Reading a minibinder's interface with an ADP-ribosyltransferase

The surface this binder covers is mostly helical, with aromatic side chains flanked by charged and polar ones. It belongs to an ADP-ribosyltransferase from Enterococcaceae, possibly a single domain of that protein. All structures and binding effects here are computed, and none is measured.

Target sequence: MNLPKTYNHSYISALKAYCFNQFRDINIILRYDIGDQEEFDKKTFDLYGKNASYTSNTQYNEFIYNIFLLDRMFENLSTNEELVVYRRFNPKFLPNIEIGQSKVDKGFVSTSLTENSLKRVLHSDINKCNSIAKIRVPKGTSCVSVGNDFYRKEDELLLNRGLEFILKNKQEDYYEFEIIKD

Starting binder, 66 residues: MSKKYSRAQKLMDFIEEEAEKNGVEISDEDLKMFFLILMTNPDIDFEFLKKKVRKLIEEKKKEEKQ

In silico complex, binder last:
């Protein structure tokens, strides 16, 4: 699945910005329901501090603009087949759920079509993302294929925000989810 | 963000429709400007914004004919 060529440059630019370096801040806004610049500044300081390499000088309203563009982009993008994707994540941010329970992720979710394409890193901050999620993506799920033109690997699938995930299985650091289709 | 966001969706629909009808492209900076005006002025008259969009598009049309 590819980004439709009929979308204007603004949608493409928002996707590129998200994929390059805005995904963290955008998902903070979404997952914590940040409503203004003051809340954004407080939350990012609490999470990463002023000197964290992930802190951005980009204003809250510019992130909101890019979220708005991404929402419009996703209105017309979905998979026409069932997919299985993989994601490395920090289990610190996983809500306490039992097998058979579900939770909505308010953020956009970057995934890979192959488990082997996940990067392994040796440093402690990156080691916090030491759990792997295997995710079944039903036909019709809102998502878009991204690749090198978006600073990502060719096998990356970006899932829309607001999807509901049910936990199907859990073994140590390996989780199996399924997206609940409407 | 939901009510202001809904009006932003309608404004974007209007901008895209008018730009297509008139064969012009609207820059990201102009789109962002209209978005920010709406988001920072929740009580602004929507028809006033539509008039501003039409004026911008007419100006873009004149520039392209030169």
């Amino acid at each position: 699945m590819n980004l439709p060529k009929t979308y204007n440059h603004s949608y493409i630019s928002a996707l590129k910005a998200y994929c390059f370096n805005q995904f963290r801040d955008i998902n903070i806004i979404l997952r914590y329901d940040i409503g203004d610049q003051e809340e954004f500044d407080k939350k990012t300081f609490d999470l990463y501090g002023k000197n964290a390499s992930y802190t951005s000088n980009t204003q809250y309203n510019e992130f909101i603009y890019n979220i708005f563009l991404l929402d419009r982009m996703f209105e017309n993008l979905s998979t026409n087949e069932e997919l299985v994707v993989y994601r490395r994540f920090n289990p610190k941010f996983l809500p306490n759920i039992e097998i058979g329970q579900s939770k909505v992720d308010k953020g956009f979710v970057s995934t890979s079509l192959t488990e082997n394409s996940l990067k392994r890193v040796l440093h402690s901050d990156i080691n916090k993302c030491n759990s792997i999620a295997k995710i079944r993506v039903p036909k019709g799920t809102s998502c878009v294929s991204v690749g090198n033109d978006f600073y990502r690997k060719e096998d990356e699938l970006l899932l829309n925000r607001g999807l509901e995930f049910i936990l199907k299985n859990k073994q140590e650091d390996y989780y199996e989810f399924e997206i609940i289709k409407d | 963000m939901s009510k202001k966001y809904s009006r932003a969706q309608k404004l974007m629909d209007f901008i895209e429709e008018e730009a297509e009808k008139n064969g012009v492209e609207i820059s990201d900076e102009d789109l962002k400007m209209f978005f920010l005006i709406l988001m920072t002025n929740p009580d602004i008259d929507f028809e006033f914004l539509k008039k501003k969009v039409r004026k911008l598009i007419e100006e873009k049309k004149k520039e392209e004919k030169q």

The binder's first helix lays Tyr5, Ala8, Gln9 and Met12 against target Phe68, while Asp13 and Glu16 pair with target Arg72. Its second helix meets target Tyr65 through Asp28, Lys32 and Phe35. Every swap is in the binder, and each mutant is built from and compared with the current lead, initially this starting design.

1. What happens with Ser2 to Gly, Gln9 to Glu and Thr40 to Asn? Prediction: the set is harmless but no advance, so the starting design stays. Glu9 still touches target Phe68, but loses the hydrogen bonds to target Arg72 and brings negative charge near target Glu75. Asn40 gains a hydrogen bond to target Asn61, perhaps compensating. Position 2 makes no lasting contact either way.

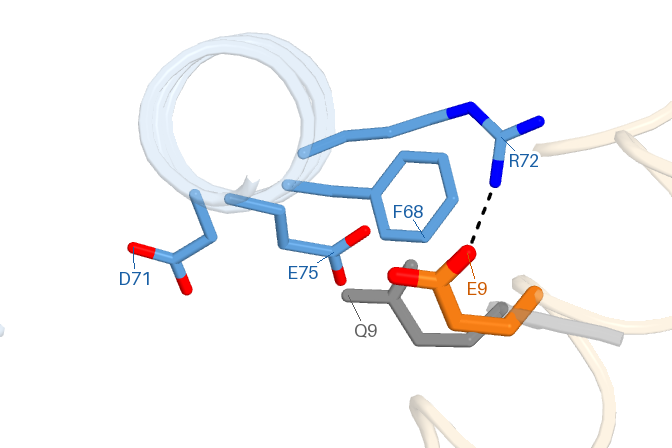
Gln9 to Glu near target Phe68, Arg72 and Glu75, with the old side chain gray, the new one orange and target residues blue. Only one of the repeated predictions is pictured each time, with dashes for its possible hydrogen bonds; the text counts only contacts that most of the models share.

2. How do Tyr5 to Ala, Met12 to Leu and Phe35 to Met fare? Prediction: very harmful, and the mutant is dropped. It cannot be placed reliably on the target. All three original residues touch target Phe68, so removing two rings at once plausibly undermines that nonpolar cluster.

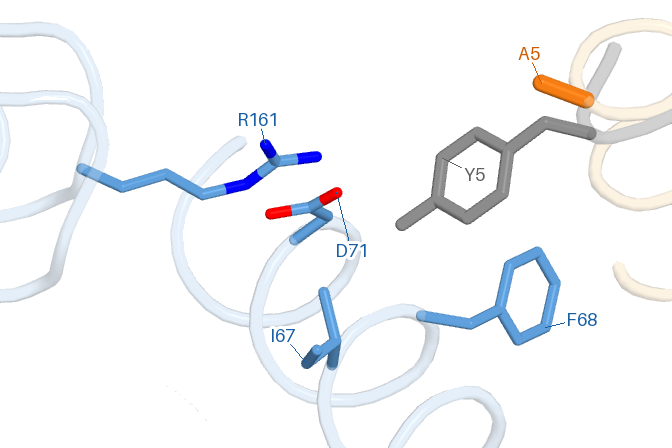
Tyr5 to Ala, overlaid on the earlier pose, near target Phe68 and Asp71.

3. What about Met1 to Arg with Tyr5 to Leu? Prediction: the pair is harmful and is set aside. The binding arrangement becomes uncertain. Met1 only grazes the target, whereas Tyr5 rests against target Phe68 and hydrogen-bonds to target Asp71. Leucine cannot make that bond, a possible explanation, though Arg1 may contribute.

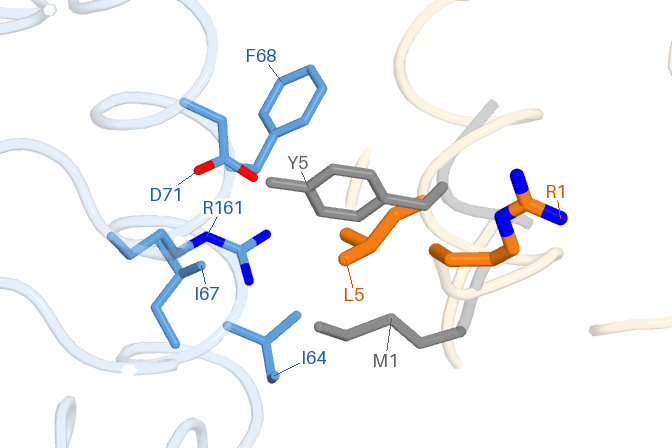
Tyr5 to Leu and Met1 to Arg near target Ile64, Phe68, Asp71 and Arg161.

4. Suppose we combine Met1 to Arg, Lys32 to Tyr and Phe35 to Leu? Prediction: severely harmful, leaving the current lead in place. No dependable complex emerges. Originally Lys32 lies along target Tyr65, and Phe35 spans target Ile64, Tyr65 and Phe68. Leucine may be too small for that span, but its effect is not isolated.

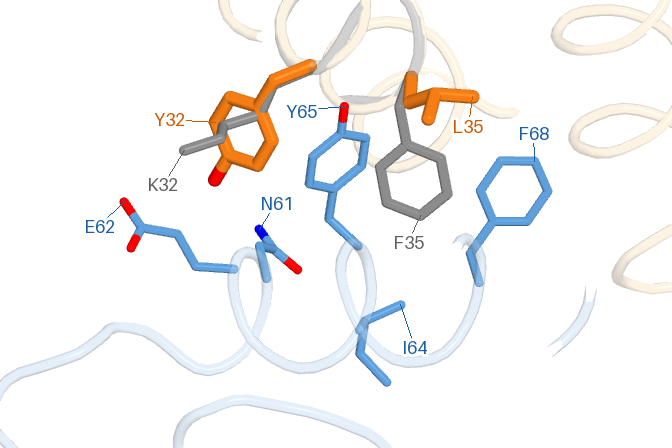
Phe35 to Leu and Lys32 to Tyr, overlaid on the earlier pose, near target Ile64, Tyr65 and Phe68.

5. What follows from Gln9 to Glu, Met12 to Ile and Leu36 to Tyr? Prediction: a very harmful combination, which is discarded. Its position on the target is unresolved. Glu9 is tolerated in mutant 1, so suspicion falls on branched Ile12, replacing a contact with target Phe68 and Arg72, or bulky Tyr36, replacing one with target Asn61.

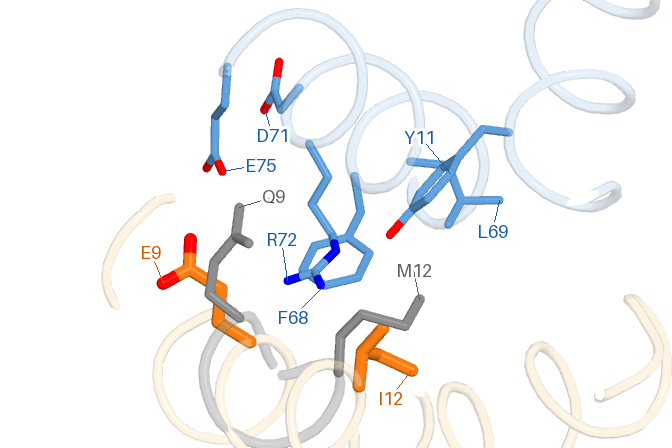
Gln9 to Glu and Met12 to Ile near target Phe68, Arg72 and Glu75.

6. What does Gln9 to Met do alone? Prediction: the swap is helpful, and this mutant becomes the current lead. Met9 keeps the contact with target Phe68 while giving up the hydrogen bonds to target Arg72. The binder shifts, and Lys4 reaches the backbone of target Gly35. A flexible nonpolar chain probably suits the neighbouring ring better than an amide does.

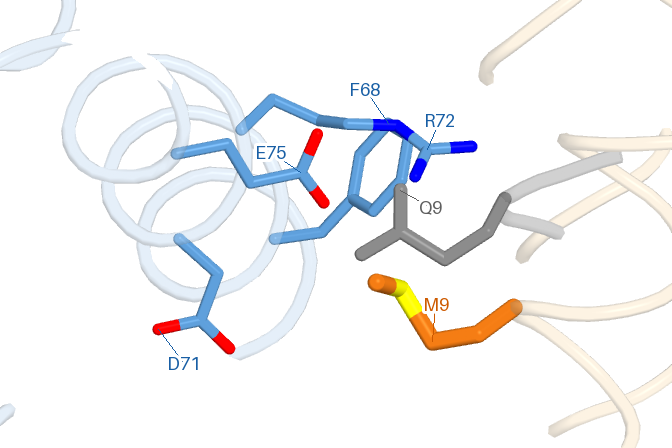
Gln9 to Met near target Phe68, Asp71 and Arg72.

7. How about Lys4 to Gln, Met9 to Asn and Leu36 to Phe? Prediction: harmful, so the current lead holds. The binder moves, and Gln4 lacks the bond to target Gly35. Phe36 touches target Asn61, as leucine does. Asn9 meets target Phe68 and hydrogen-bonds to target Arg72, yet that bond may not repay the loss of methionine's nonpolar surface.

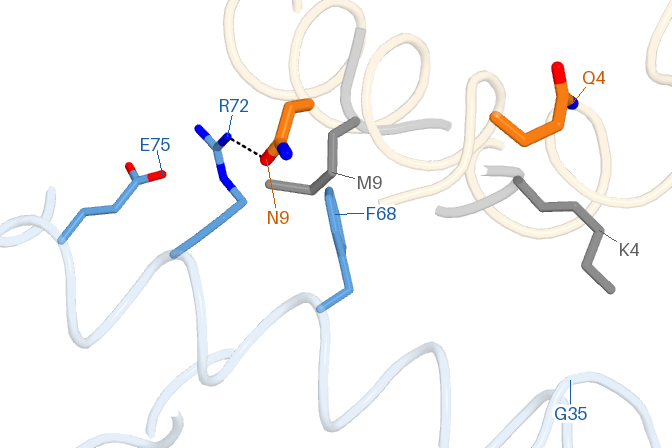
Met9 to Asn and Lys4 to Gln, with target Gly35, Phe68 and Arg72.

8. Where do Glu16 to Asp, Lys32 to Arg and Leu36 to Phe take us? Prediction: they are strongly harmful together and are not adopted. Asp16 still pairs with target Arg72, and Phe36 extends its contacts to target Glu62 and Tyr65. However, Arg32 loses lysine's salt bridge to target Glu62, and Asp13 loses its own to target Arg72. Those broken pairs may outweigh the added packing.

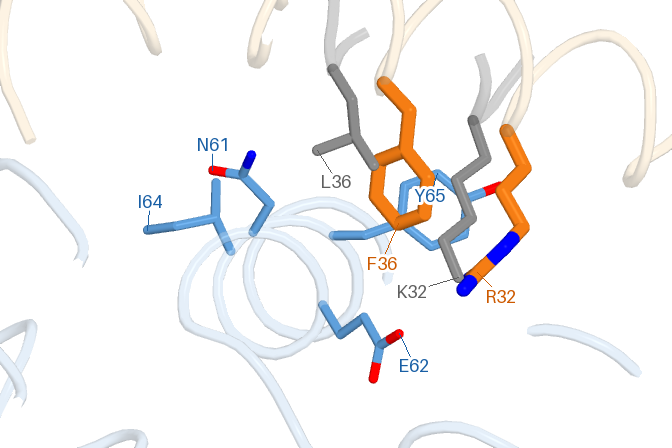
Leu36 to Phe and Lys32 to Arg near target Asn61, Glu62 and Tyr65.

9. What comes of Phe35 to Met by itself? Prediction: this one swap is very harmful, so Phe35 stays. Methionine reaches target Tyr65 and Phe68 but misses target Ile64, which binder Met1 and Tyr5 also leave. A broad, rigid ring seems to bridge this patch better, consistent with mutants 2 and 4.

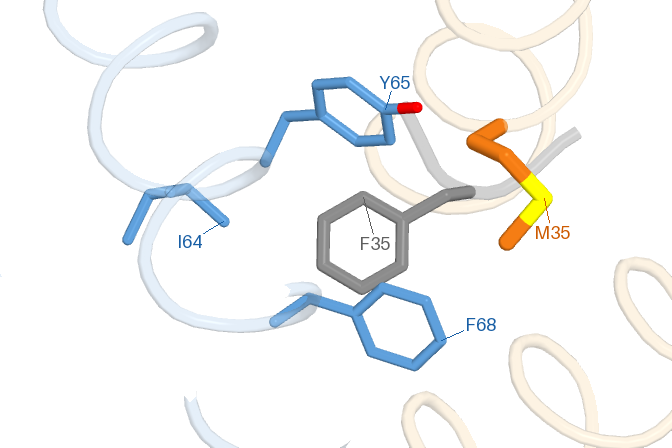
Phe35 to Met beside target Ile64, Tyr65 and Phe68.

10. What of Ser2 to Gly, Met12 to Phe and Leu36 to Phe? Prediction: the trio is helpful, and all three join Met9 in the current lead. The binder resettles. Where Met12 touches only target Phe68, Phe12 adds target Tyr65 and Arg72. Phe36 reaches target Tyr65 as well as Asn61, and Gly2 makes no lasting contact. Wider aromatic packing is a likely reason, though no swap can claim it alone.

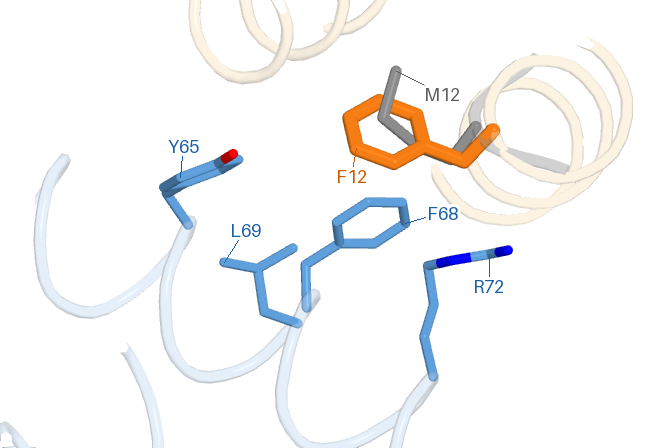
Met12 to Phe near target Tyr65, Phe68 and Arg72, with the old binder overlaid on the new pose.

11. How does the binder take Phe12 to Lys, Glu16 to Asp and Phe36 to Met? Prediction: very harmful, and none is retained. No trustworthy placement is found. Two rings that touch target Tyr65 are removed, and the acid reaching target Tyr11 and Arg72 is shortened. Lys12 might also repel that arginine.

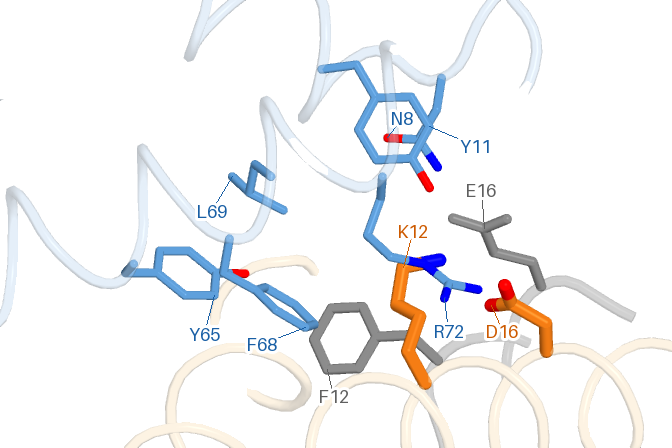
Phe12 to Lys and Glu16 to Asp near target Tyr11, Tyr65, Phe68 and Arg72.

12. And Leu31 to Pro with Lys32 to Leu? Prediction: the pair is severely harmful and is rejected. The complex is poorly defined. Leu31 only brushes target Ser10 and Tyr65, but proline could distort the second helix. Leu32, meanwhile, cannot reproduce lysine's salt bridge to target Glu62.

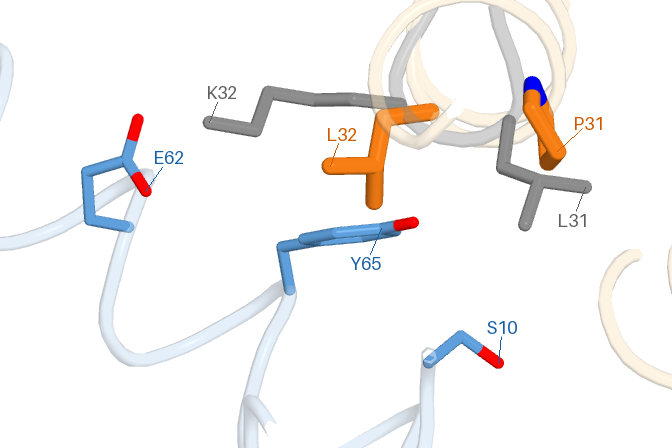
Lys32 to Leu and Leu31 to Pro, overlaid on the earlier pose, near target Ser10, Glu62 and Tyr65.

13. What is the effect of Asp13 to Glu? Prediction: strongly harmful, so aspartate remains. The salt bridge with target Arg72 dwindles to a glancing contact. The charge is identical, suggesting that the extra methylene misplaces the carboxylate.

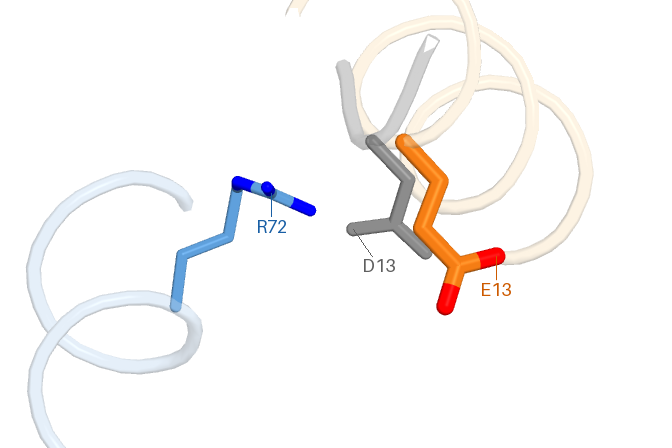
Asp13 to Glu beside target Arg72.

14. What do Lys4 to Gln and Asp28 to Asn bring? Prediction: a helpful pair, and both enter the current lead. Neither residue at position 4 holds the target in this pose. Asp28 only skims target Ser10 and Tyr65, whereas Asn28 lies against that tyrosine and hydrogen-bonds to it. A neutral amide may sit more comfortably by the ring, although Gln4 could contribute.

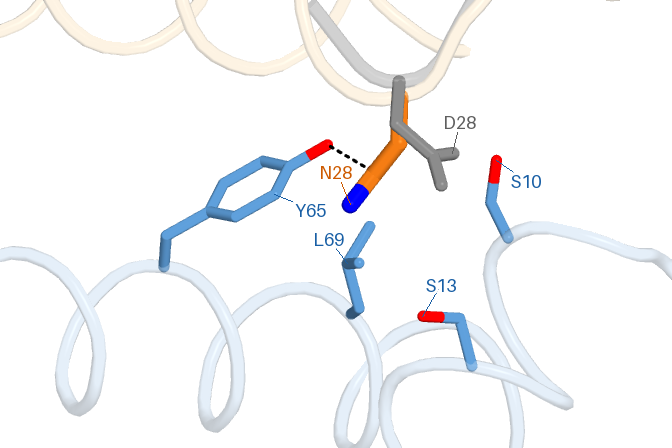
Asp28 to Asn near target Ser10 and Tyr65.

15. What results from Glu16 to Lys and Leu31 to Ile? Prediction: very harmful, so the current lead stands. Lys16 loses glutamate's hydrogen bond to target Tyr11 and salt bridge to target Arg72, and the binder shifts. Ile31, like leucine, hardly meets the target, making the charge reversal the likelier cause.

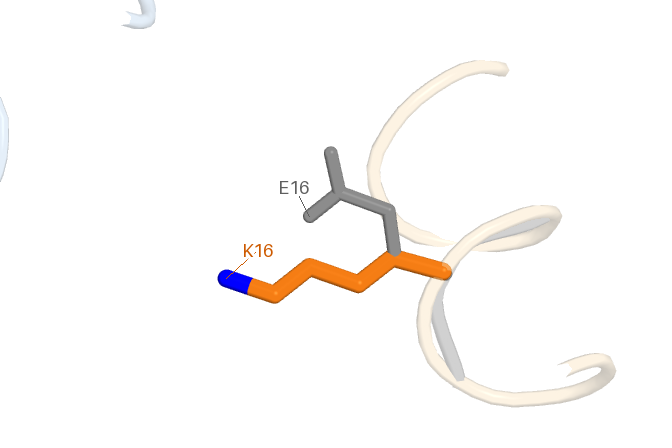
Glu16 to Lys, with the old binder overlaid on the new pose and no target residue near enough to draw.

The best design is mutant 14, carrying Gly2, Gln4, Met9, Phe12, Asn28 and Phe36. It is predicted to bind far better than the start, with a confidently modelled interface.

Final sequence: MGKQYSRAMKLFDFIEEEAEKNGVEISNEDLKMFFFILMTNPDIDFEFLKKKVRKLIEEKKKEEKQ

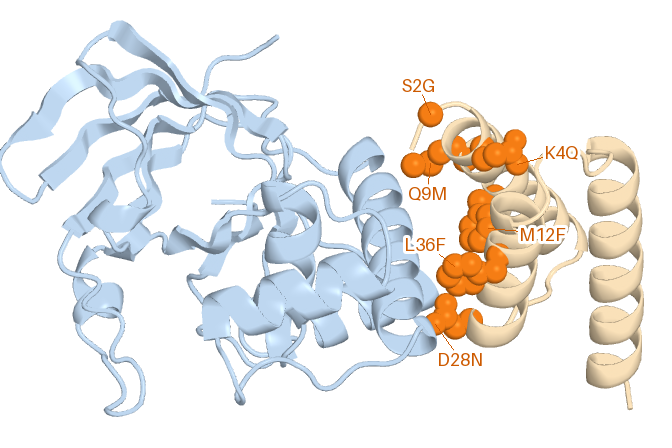
The final complex, with the target pale blue, the binder pale orange and side chains that differ from the start as orange spheres.

What does this target want? The predictions favor nonpolar cover over target Tyr65 and Phe68, supplied by binder Tyr5, Ala8, Met9, Phe12, Phe35 and Phe36. Single swaps support Met9 and Phe35 directly, while Phe36 appears in both improved and worsened mutants. Around that core, the favored polar partners are binder Asp13 and Glu16 for target Arg72, Lys32 for target Glu62, Asn28 for target Tyr65, and the Tyr5 hydroxyl for target Asp71.

The predictions argue against replacing the ring at binder position 35 or lengthening Asp13. Less directly, they discourage removing Tyr5 or Lys32, placing lysine at 12 or 16, and putting proline in the second helix.